# A minibinder for a hemerythrin-like domain

The target is a hemerythrin-like domain-containing protein from an Acidobacteriota bacterium: MPTGTTDRQLLERLAVAHDGLRRRIEWLAASPPPAAVLDIGAAVVFHGVLEEHWLHASDTLLEPATVTQLAIEHARLADDLDLLGSLYDSHPDSPDLGPLADALLTRLRAHITRDDRVFYQSIPRLRGTPVRRSCSTG

The starting design is a 65-residue minibinder: SEAQRERLARRVRRMLDAGPFPDPRDREALETILGLLEAAALDDENQDVAEVFLDRFEAHFAANQ

The site is a helical surface with a nonpolar middle, formed by target L10, F46, V49 and L50. Target T6, D7, R13, H53 and H56 offer polar groups around it. The binder approaches with helices 2 and 3 and the loop between them. Mutations always refer to the binder, and target residues are labelled as such.

All structures and outcomes here are computed, with each effect inferred by comparing predicted interfaces rather than measured. The starting design is the first running best.

## Helix 3 and the middle of the site

The R25Q+L42M+D48P+F53M mutant is compared with the running best, and its predicted binding is worse. M53 meets target L10, L50 and H53 as F53 did, and Q25 and M42 also keep their partners. However, the binder shifts, and D26 loses its hydrogen bond to target H53. Proline at 48 may strain helix 3, though its effect is not isolated.

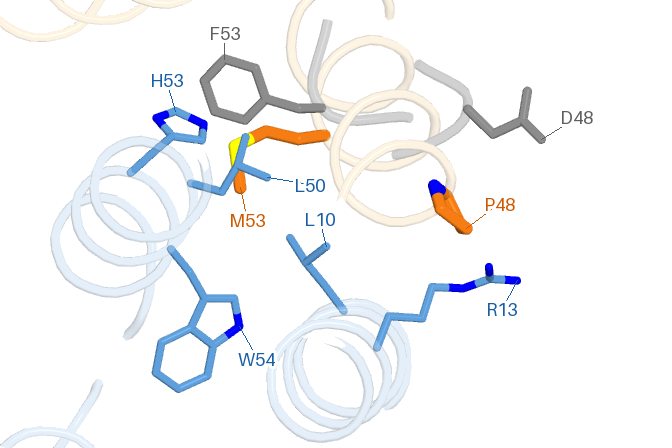
F53M and D48P near target L10, R13, L50 and H53, with old side chains gray, new ones orange and target residues blue. Here and below, any dashes link polar atoms that lie close in one sampled model; only those that persist from model to model count as bonds in the text.

Following D26E+F53W, the modelled complex is far less stable, with no reliable placement of the binder. Both mutations enlarge residues that meet target H53. A longer acid could misplace the hydrogen bond, or tryptophan could crowd the space beside target L10 and L50.

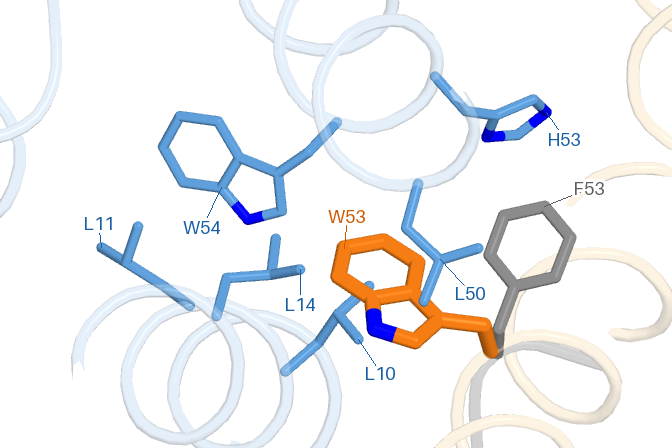
F53W, laid onto the starting design's pose, near target L10, L50, H53 and W54.

For this binder, A41W+N46M+V49W is predicted to hinder binding severely. Originally N46 and V49 both lie against target F46, while loop residue A41 only grazes the target. The mutant finds no dependable pose, so crowding by the added bulk is only a guess.

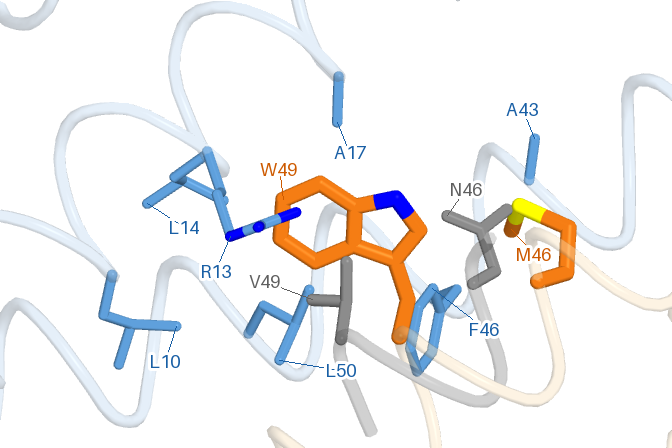
V49W and N46M near target R13, A17, F46 and L50.

Grafting V52A+F53L+R56K+A63F onto the running best greatly loosens its predicted grip. The mutations remove the F53 ring, shrink V52 and replace the arginine that pairs with target D7. With no trustworthy complex to inspect, their effects cannot be separated.

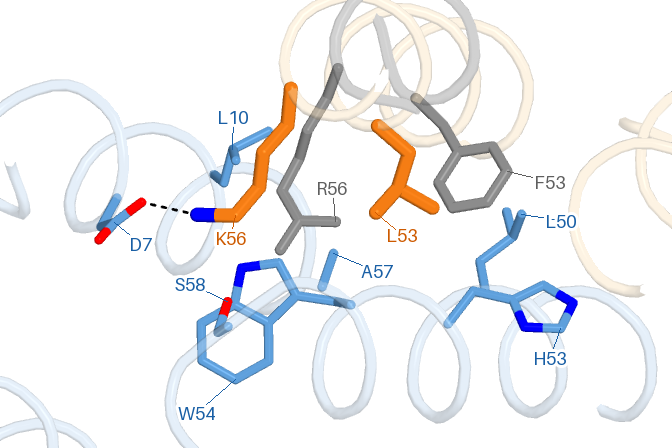
R56K and F53L near target D7, L10, L50 and H53.

The A29L+N46Q+D48E+A59L mutant shows much poorer predicted binding, again without a convincing pose. All four side chains grow, but only N46, against target F46, had a substantial contact to disturb.

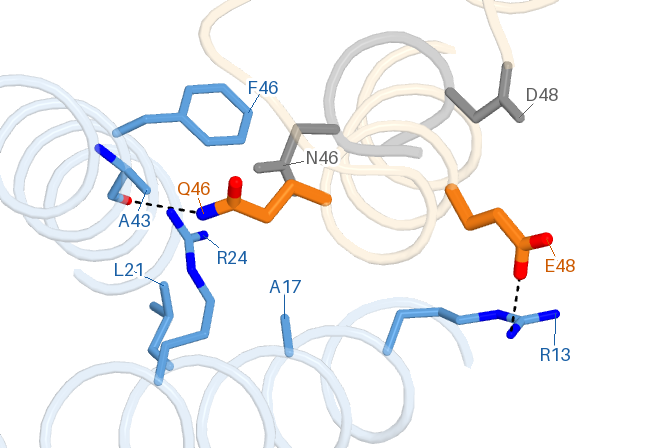
N46Q and D48E near target R13, R24 and F46.

## Helix 3 and the rim around target D7 and R13

What D48S+H60R does is boost predicted binding. D48 only brushes target R13, whereas S48 hydrogen-bonds to it. H60 has no steady partner, but R60 forms a salt bridge with target D7 and meets target A57 through packing and a backbone hydrogen bond. Either new link could explain the gain, which comes despite R25 losing its hydrogen bond to target H56. This mutant becomes the running best.

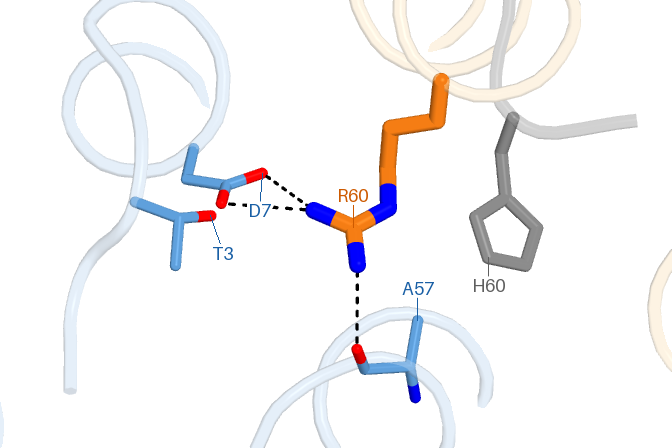
H60R near target T3, D7 and A57.

The N46Q+F53I+A59E mutant is judged far worse than the running best in predicted binding. Q46 stays on target F46, and E59 only skims target T3 and T6. I53 no longer reaches target L10, and D26 loses its bond to target H53. A branched side chain may fit poorly where the flat ring sat, though N46Q is also suspect.

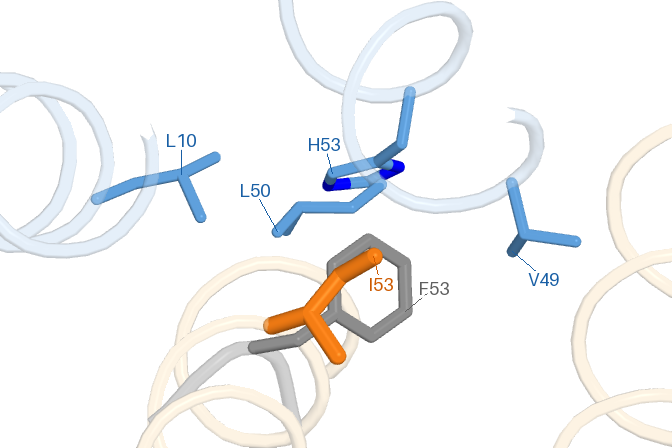
F53I near target L10, L50 and H53.

Following A29V+R56N+A59E, the complex is predicted to be more stable. N56 gives up arginine's salt bridge but hydrogen-bonds to target T6 and D7 while staying against target L10. E59 now hydrogen-bonds to the side chains and backbone of target T5 and T6, and V29 rests on target H53 as alanine did. The shorter residue at 56 may let E59 settle, since the same glutamate made little contact alongside R56. All three mutations are carried forward.

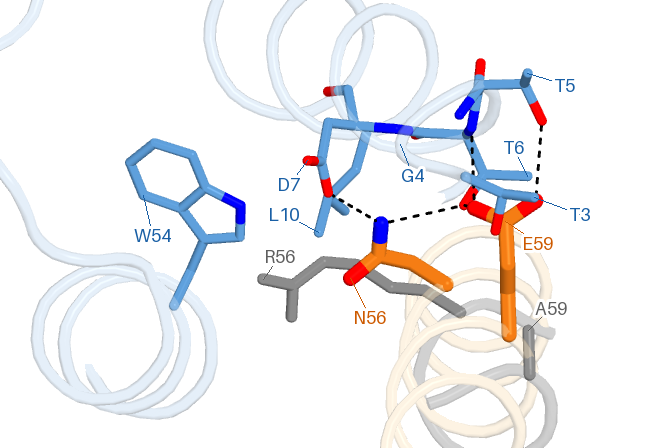
R56N and A59E near target T5, T6, D7 and L10.

For this binder, E2D+N56Q+E59A is expected to hinder binding strongly. Position 2 stays clear of the target. Q56 keeps the hydrogen bond to target D7 but not the one to target T6, and A59 loses all of glutamate's contacts. Dismantling this polar network is the likely cost.

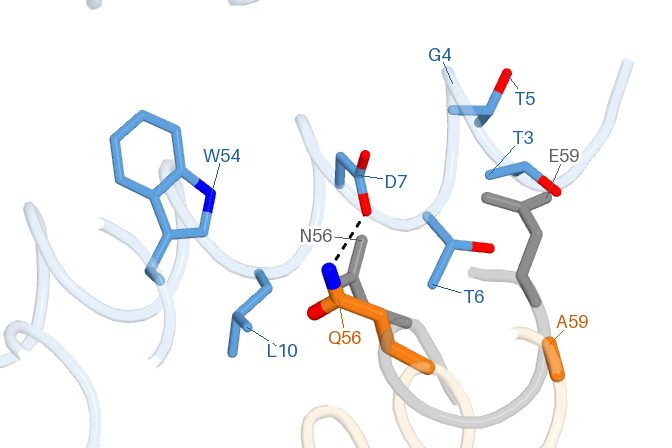
N56Q and E59A near target T5, T6, D7 and L10.

## Helices 2 and 3 across the histidines and target F46

Grafting V29L+L36M+R60M onto the running best sharply weakens its modelled grip, leaving no credible pose. Methionine at 60 cannot keep the salt bridge to target D7, and leucine at 29 may crowd target H53. The earlier mutant containing L29 also lacked a reliable pose.

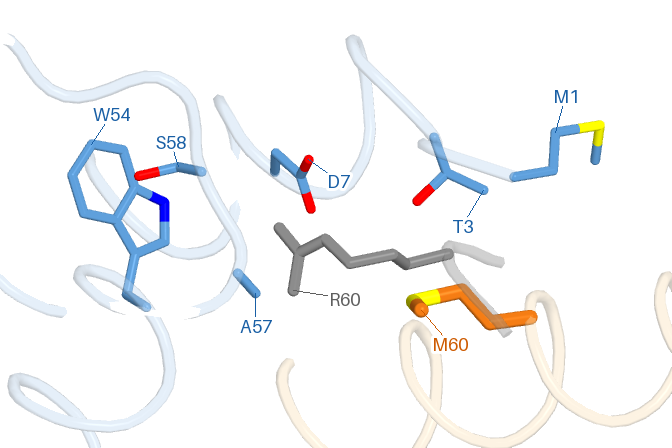
R60M near target D7, W54 and A57.

The V52L+D55E+F57M mutant shows poorer predicted binding. L52 keeps valine's contacts with target Q9, L10 and R13 and adds target T6. M57 stays on target H53, and position 55 remains peripheral. These contacts do not explain the decline.

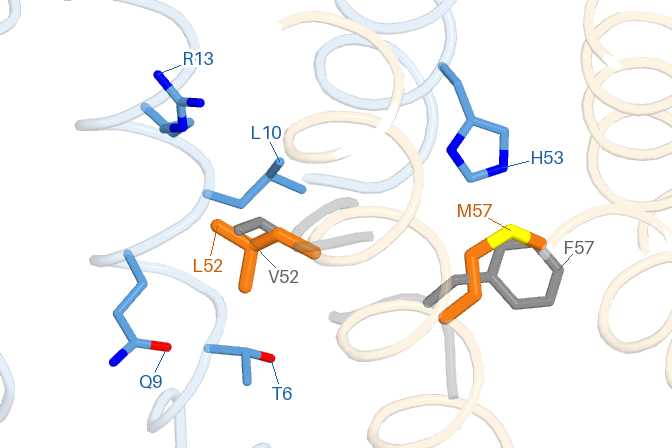
V52L and F57M near target T6, Q9, L10, R13 and H53.

What R25L+D26N+V29A+L36V does is reduce predicted binding substantially. L25, N26 and V36 still meet target H56, H53 and F46, respectively. A29, though, scarcely reaches target H53, and E59 loses its bond to the backbone of target T6. Smaller side chains and the loss of two charges may leave helix 2 less well seated.

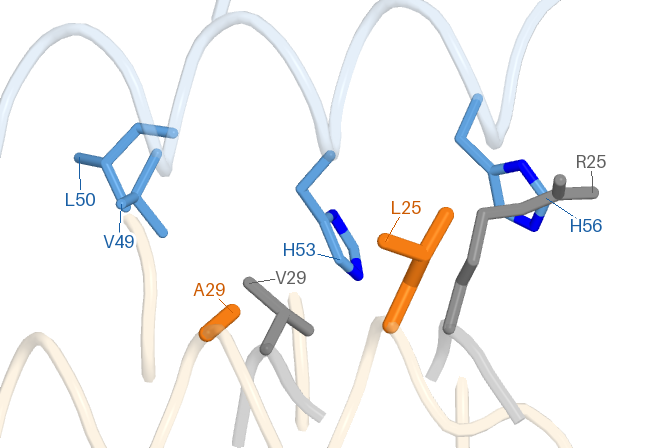
V29A and R25L near target V49, H53 and H56.

The L36F+E45F+F53H mutant is judged about equal to the running best in predicted binding. F36 stays on target F46, and F45 finds new nonpolar contact with target V16 and A17. The binder's new histidine loses target L10 but keeps target L50 and hydrogen-bonds to target H53. Gains and losses may cancel, and the running best is retained.

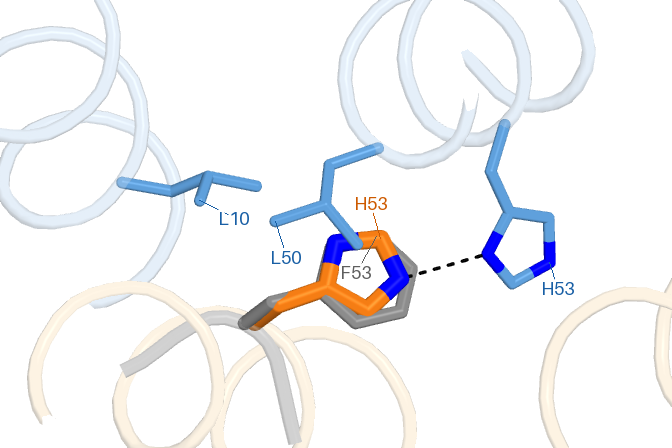
F53H near target L10, L50 and H53.

Following S1G+L36M+A50L+N64Q, the computed complex is more stable. Positions 1 and 64 have no steady target contact. M36 lies against target F46 as leucine did, and the binder's L50 now presses on that ring, which alanine hardly reached. Fuller burial of the ring is a plausible cause, and R25 also regains its hydrogen bond to target H56. This mutant is the new running best.

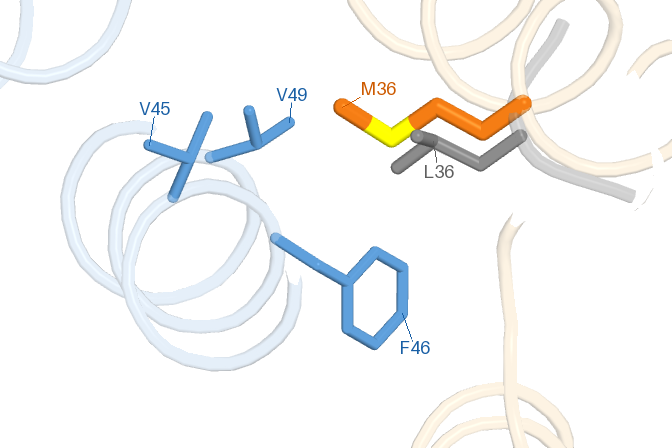
L36M near target V45, F46 and V49.

## Helix 3 along target T6 to R13

For this binder, G1S+M36L+V52A+E59A is predicted to hinder binding heavily. S1 stays clear of the target and L36 keeps target F46. A52 loses target Q9 and L10, A59 loses the hydrogen bond to target T6, and a salt bridge from E45 to target R13 disappears. Alanine removes glutamate's like-charge approach to target D7, but any relief seems outweighed.

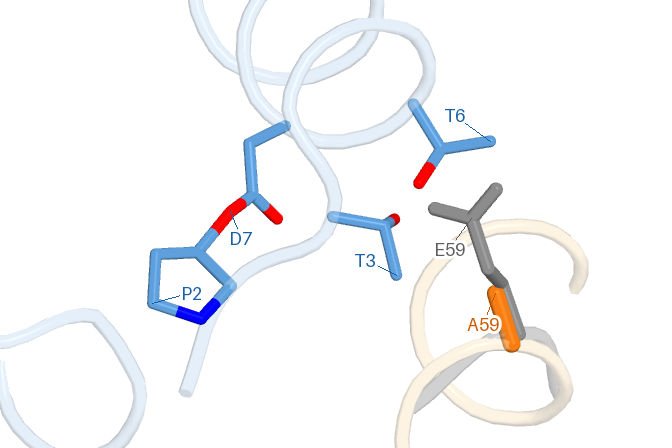
E59A near target T3, T6 and D7.

Grafting L42K+V52G+F57V+R60E onto the running best greatly loosens its predicted hold. K42 leaves target F46, G52 has no side chain to lay on target L10, and V57 falls short of target H53. R60 makes only faint contact by this stage, and E60 makes none. The binder shifts and sheds polar links to target T6, R13 and H53, consistent with losing several supports at once.

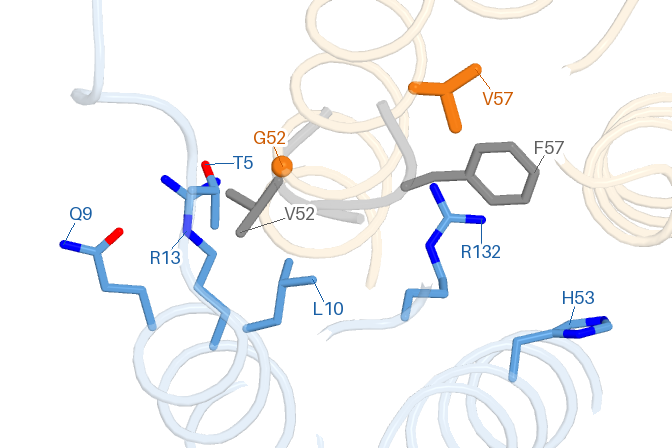
V52G and F57V near target Q9, L10, R13 and H53.

The R25Q+L42M+V49I+E59S mutant shows much poorer predicted binding. Q25 and M42 preserve their contacts, but I49 only brushes target R13, where valine sat snugly. S59 loses the hydrogen bond to target T6, probably because its hydroxyl lacks the reach.

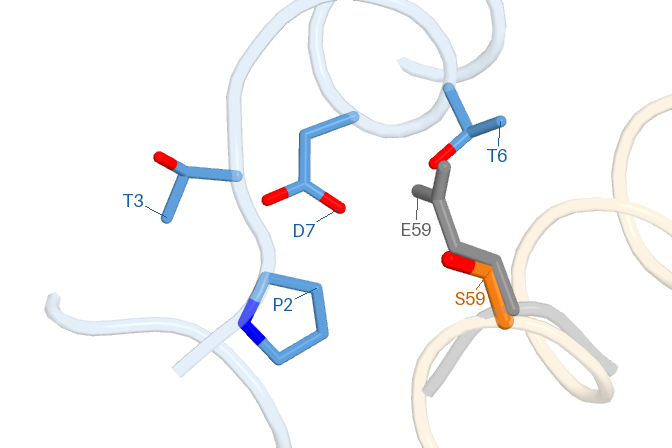
E59S near target T3, T6 and D7.

What E45D+F53Y+E59D+A63G does is cut predicted binding sharply. Y53 keeps the ring's contacts and adds a hydrogen bond to target H53. D45 trades the salt bridge with target R13 for a backbone hydrogen bond, and neither D59 nor N56 hydrogen-bonds to target T6. Both shortened acids keep their charge, which suggests that length matters, although glycine may also weaken the end of the helix.

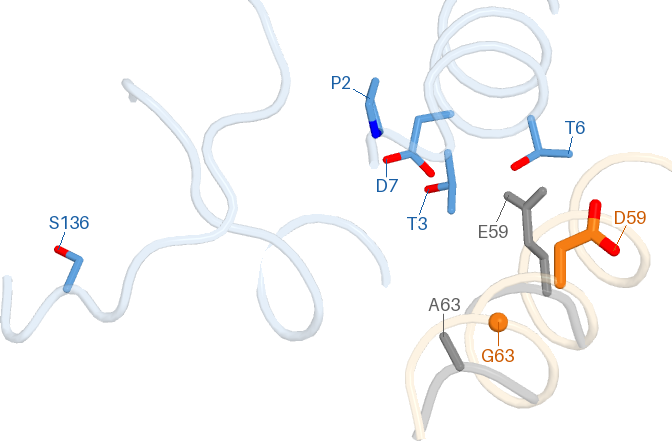
E59D and A63G near target T3, T6 and D7.

The F57L+A63I mutant is judged roughly equivalent to the running best in predicted binding. L57 largely withdraws from target H53, while I63 gains contact with target T3. One may offset the other, and neither is carried forward.

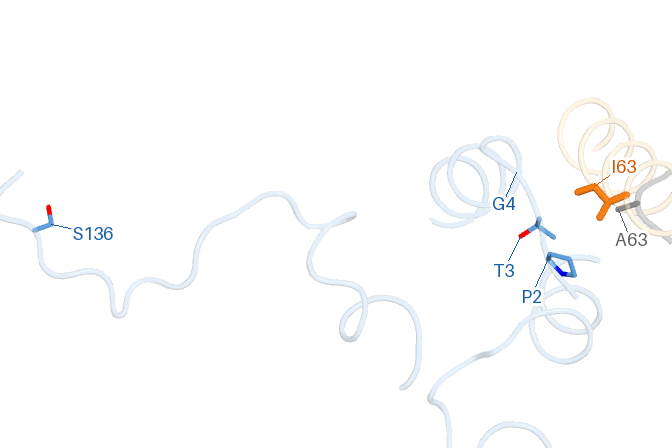
A63I near target P2, T3 and G4.

## The whole interface

The overall best design carries S1G+A29V+L36M+D48S+A50L+R56N+A59E+H60R+N64Q: GEAQRERLARRVRRMLDAGPFPDPRDREVLETILGMLEAAALDDENQSVLEVFLDNFEERFAAQQ

Its predicted binding is far better than that of the starting design, and its interface is modelled with confidence.

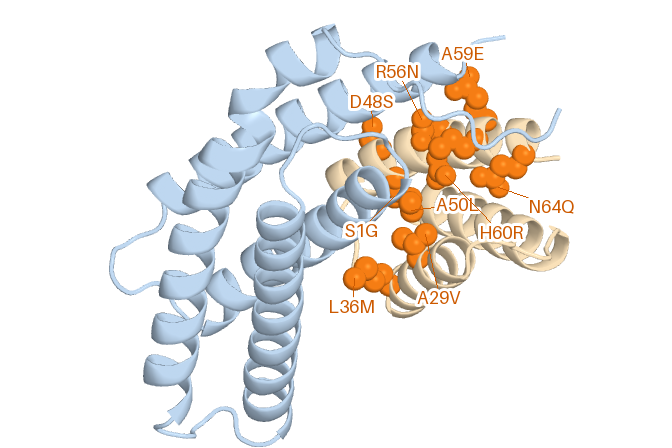
The final complex, with the target pale blue, the binder pale orange and the side chains that differ from the start as orange spheres.

The predictions favor a well-filled nonpolar center, although every mutant combines mutations and individual preferences remain inferences. Binder M36, L42, N46 and L50 surround target F46, while T32 and I33 cover target V49 and L50. Binder V52 suits target Q9, L10 and R13, with both smaller and larger replacements appearing only in poorer mutants. Position 53 favors a modest ring between target L10, L50 and H53: phenylalanine, or possibly histidine.

At the rim, the predictions favor polar side chains of the right length. Binder N56 and E59 hold the region of target T6 and D7, while E45 and S48 engage target R13, with V49 alongside. D23 and R25 meet target H56, and D26, V29 and F57 meet target H53. R60 arrives with a predicted gain, but its salt bridge does not persist.

The changes to avoid, on these predictions, are shortening E59, stripping the side chain at 52, lengthening N46, and placing leucine at 29, tryptophan at 49 or 53, or an aliphatic residue at 53.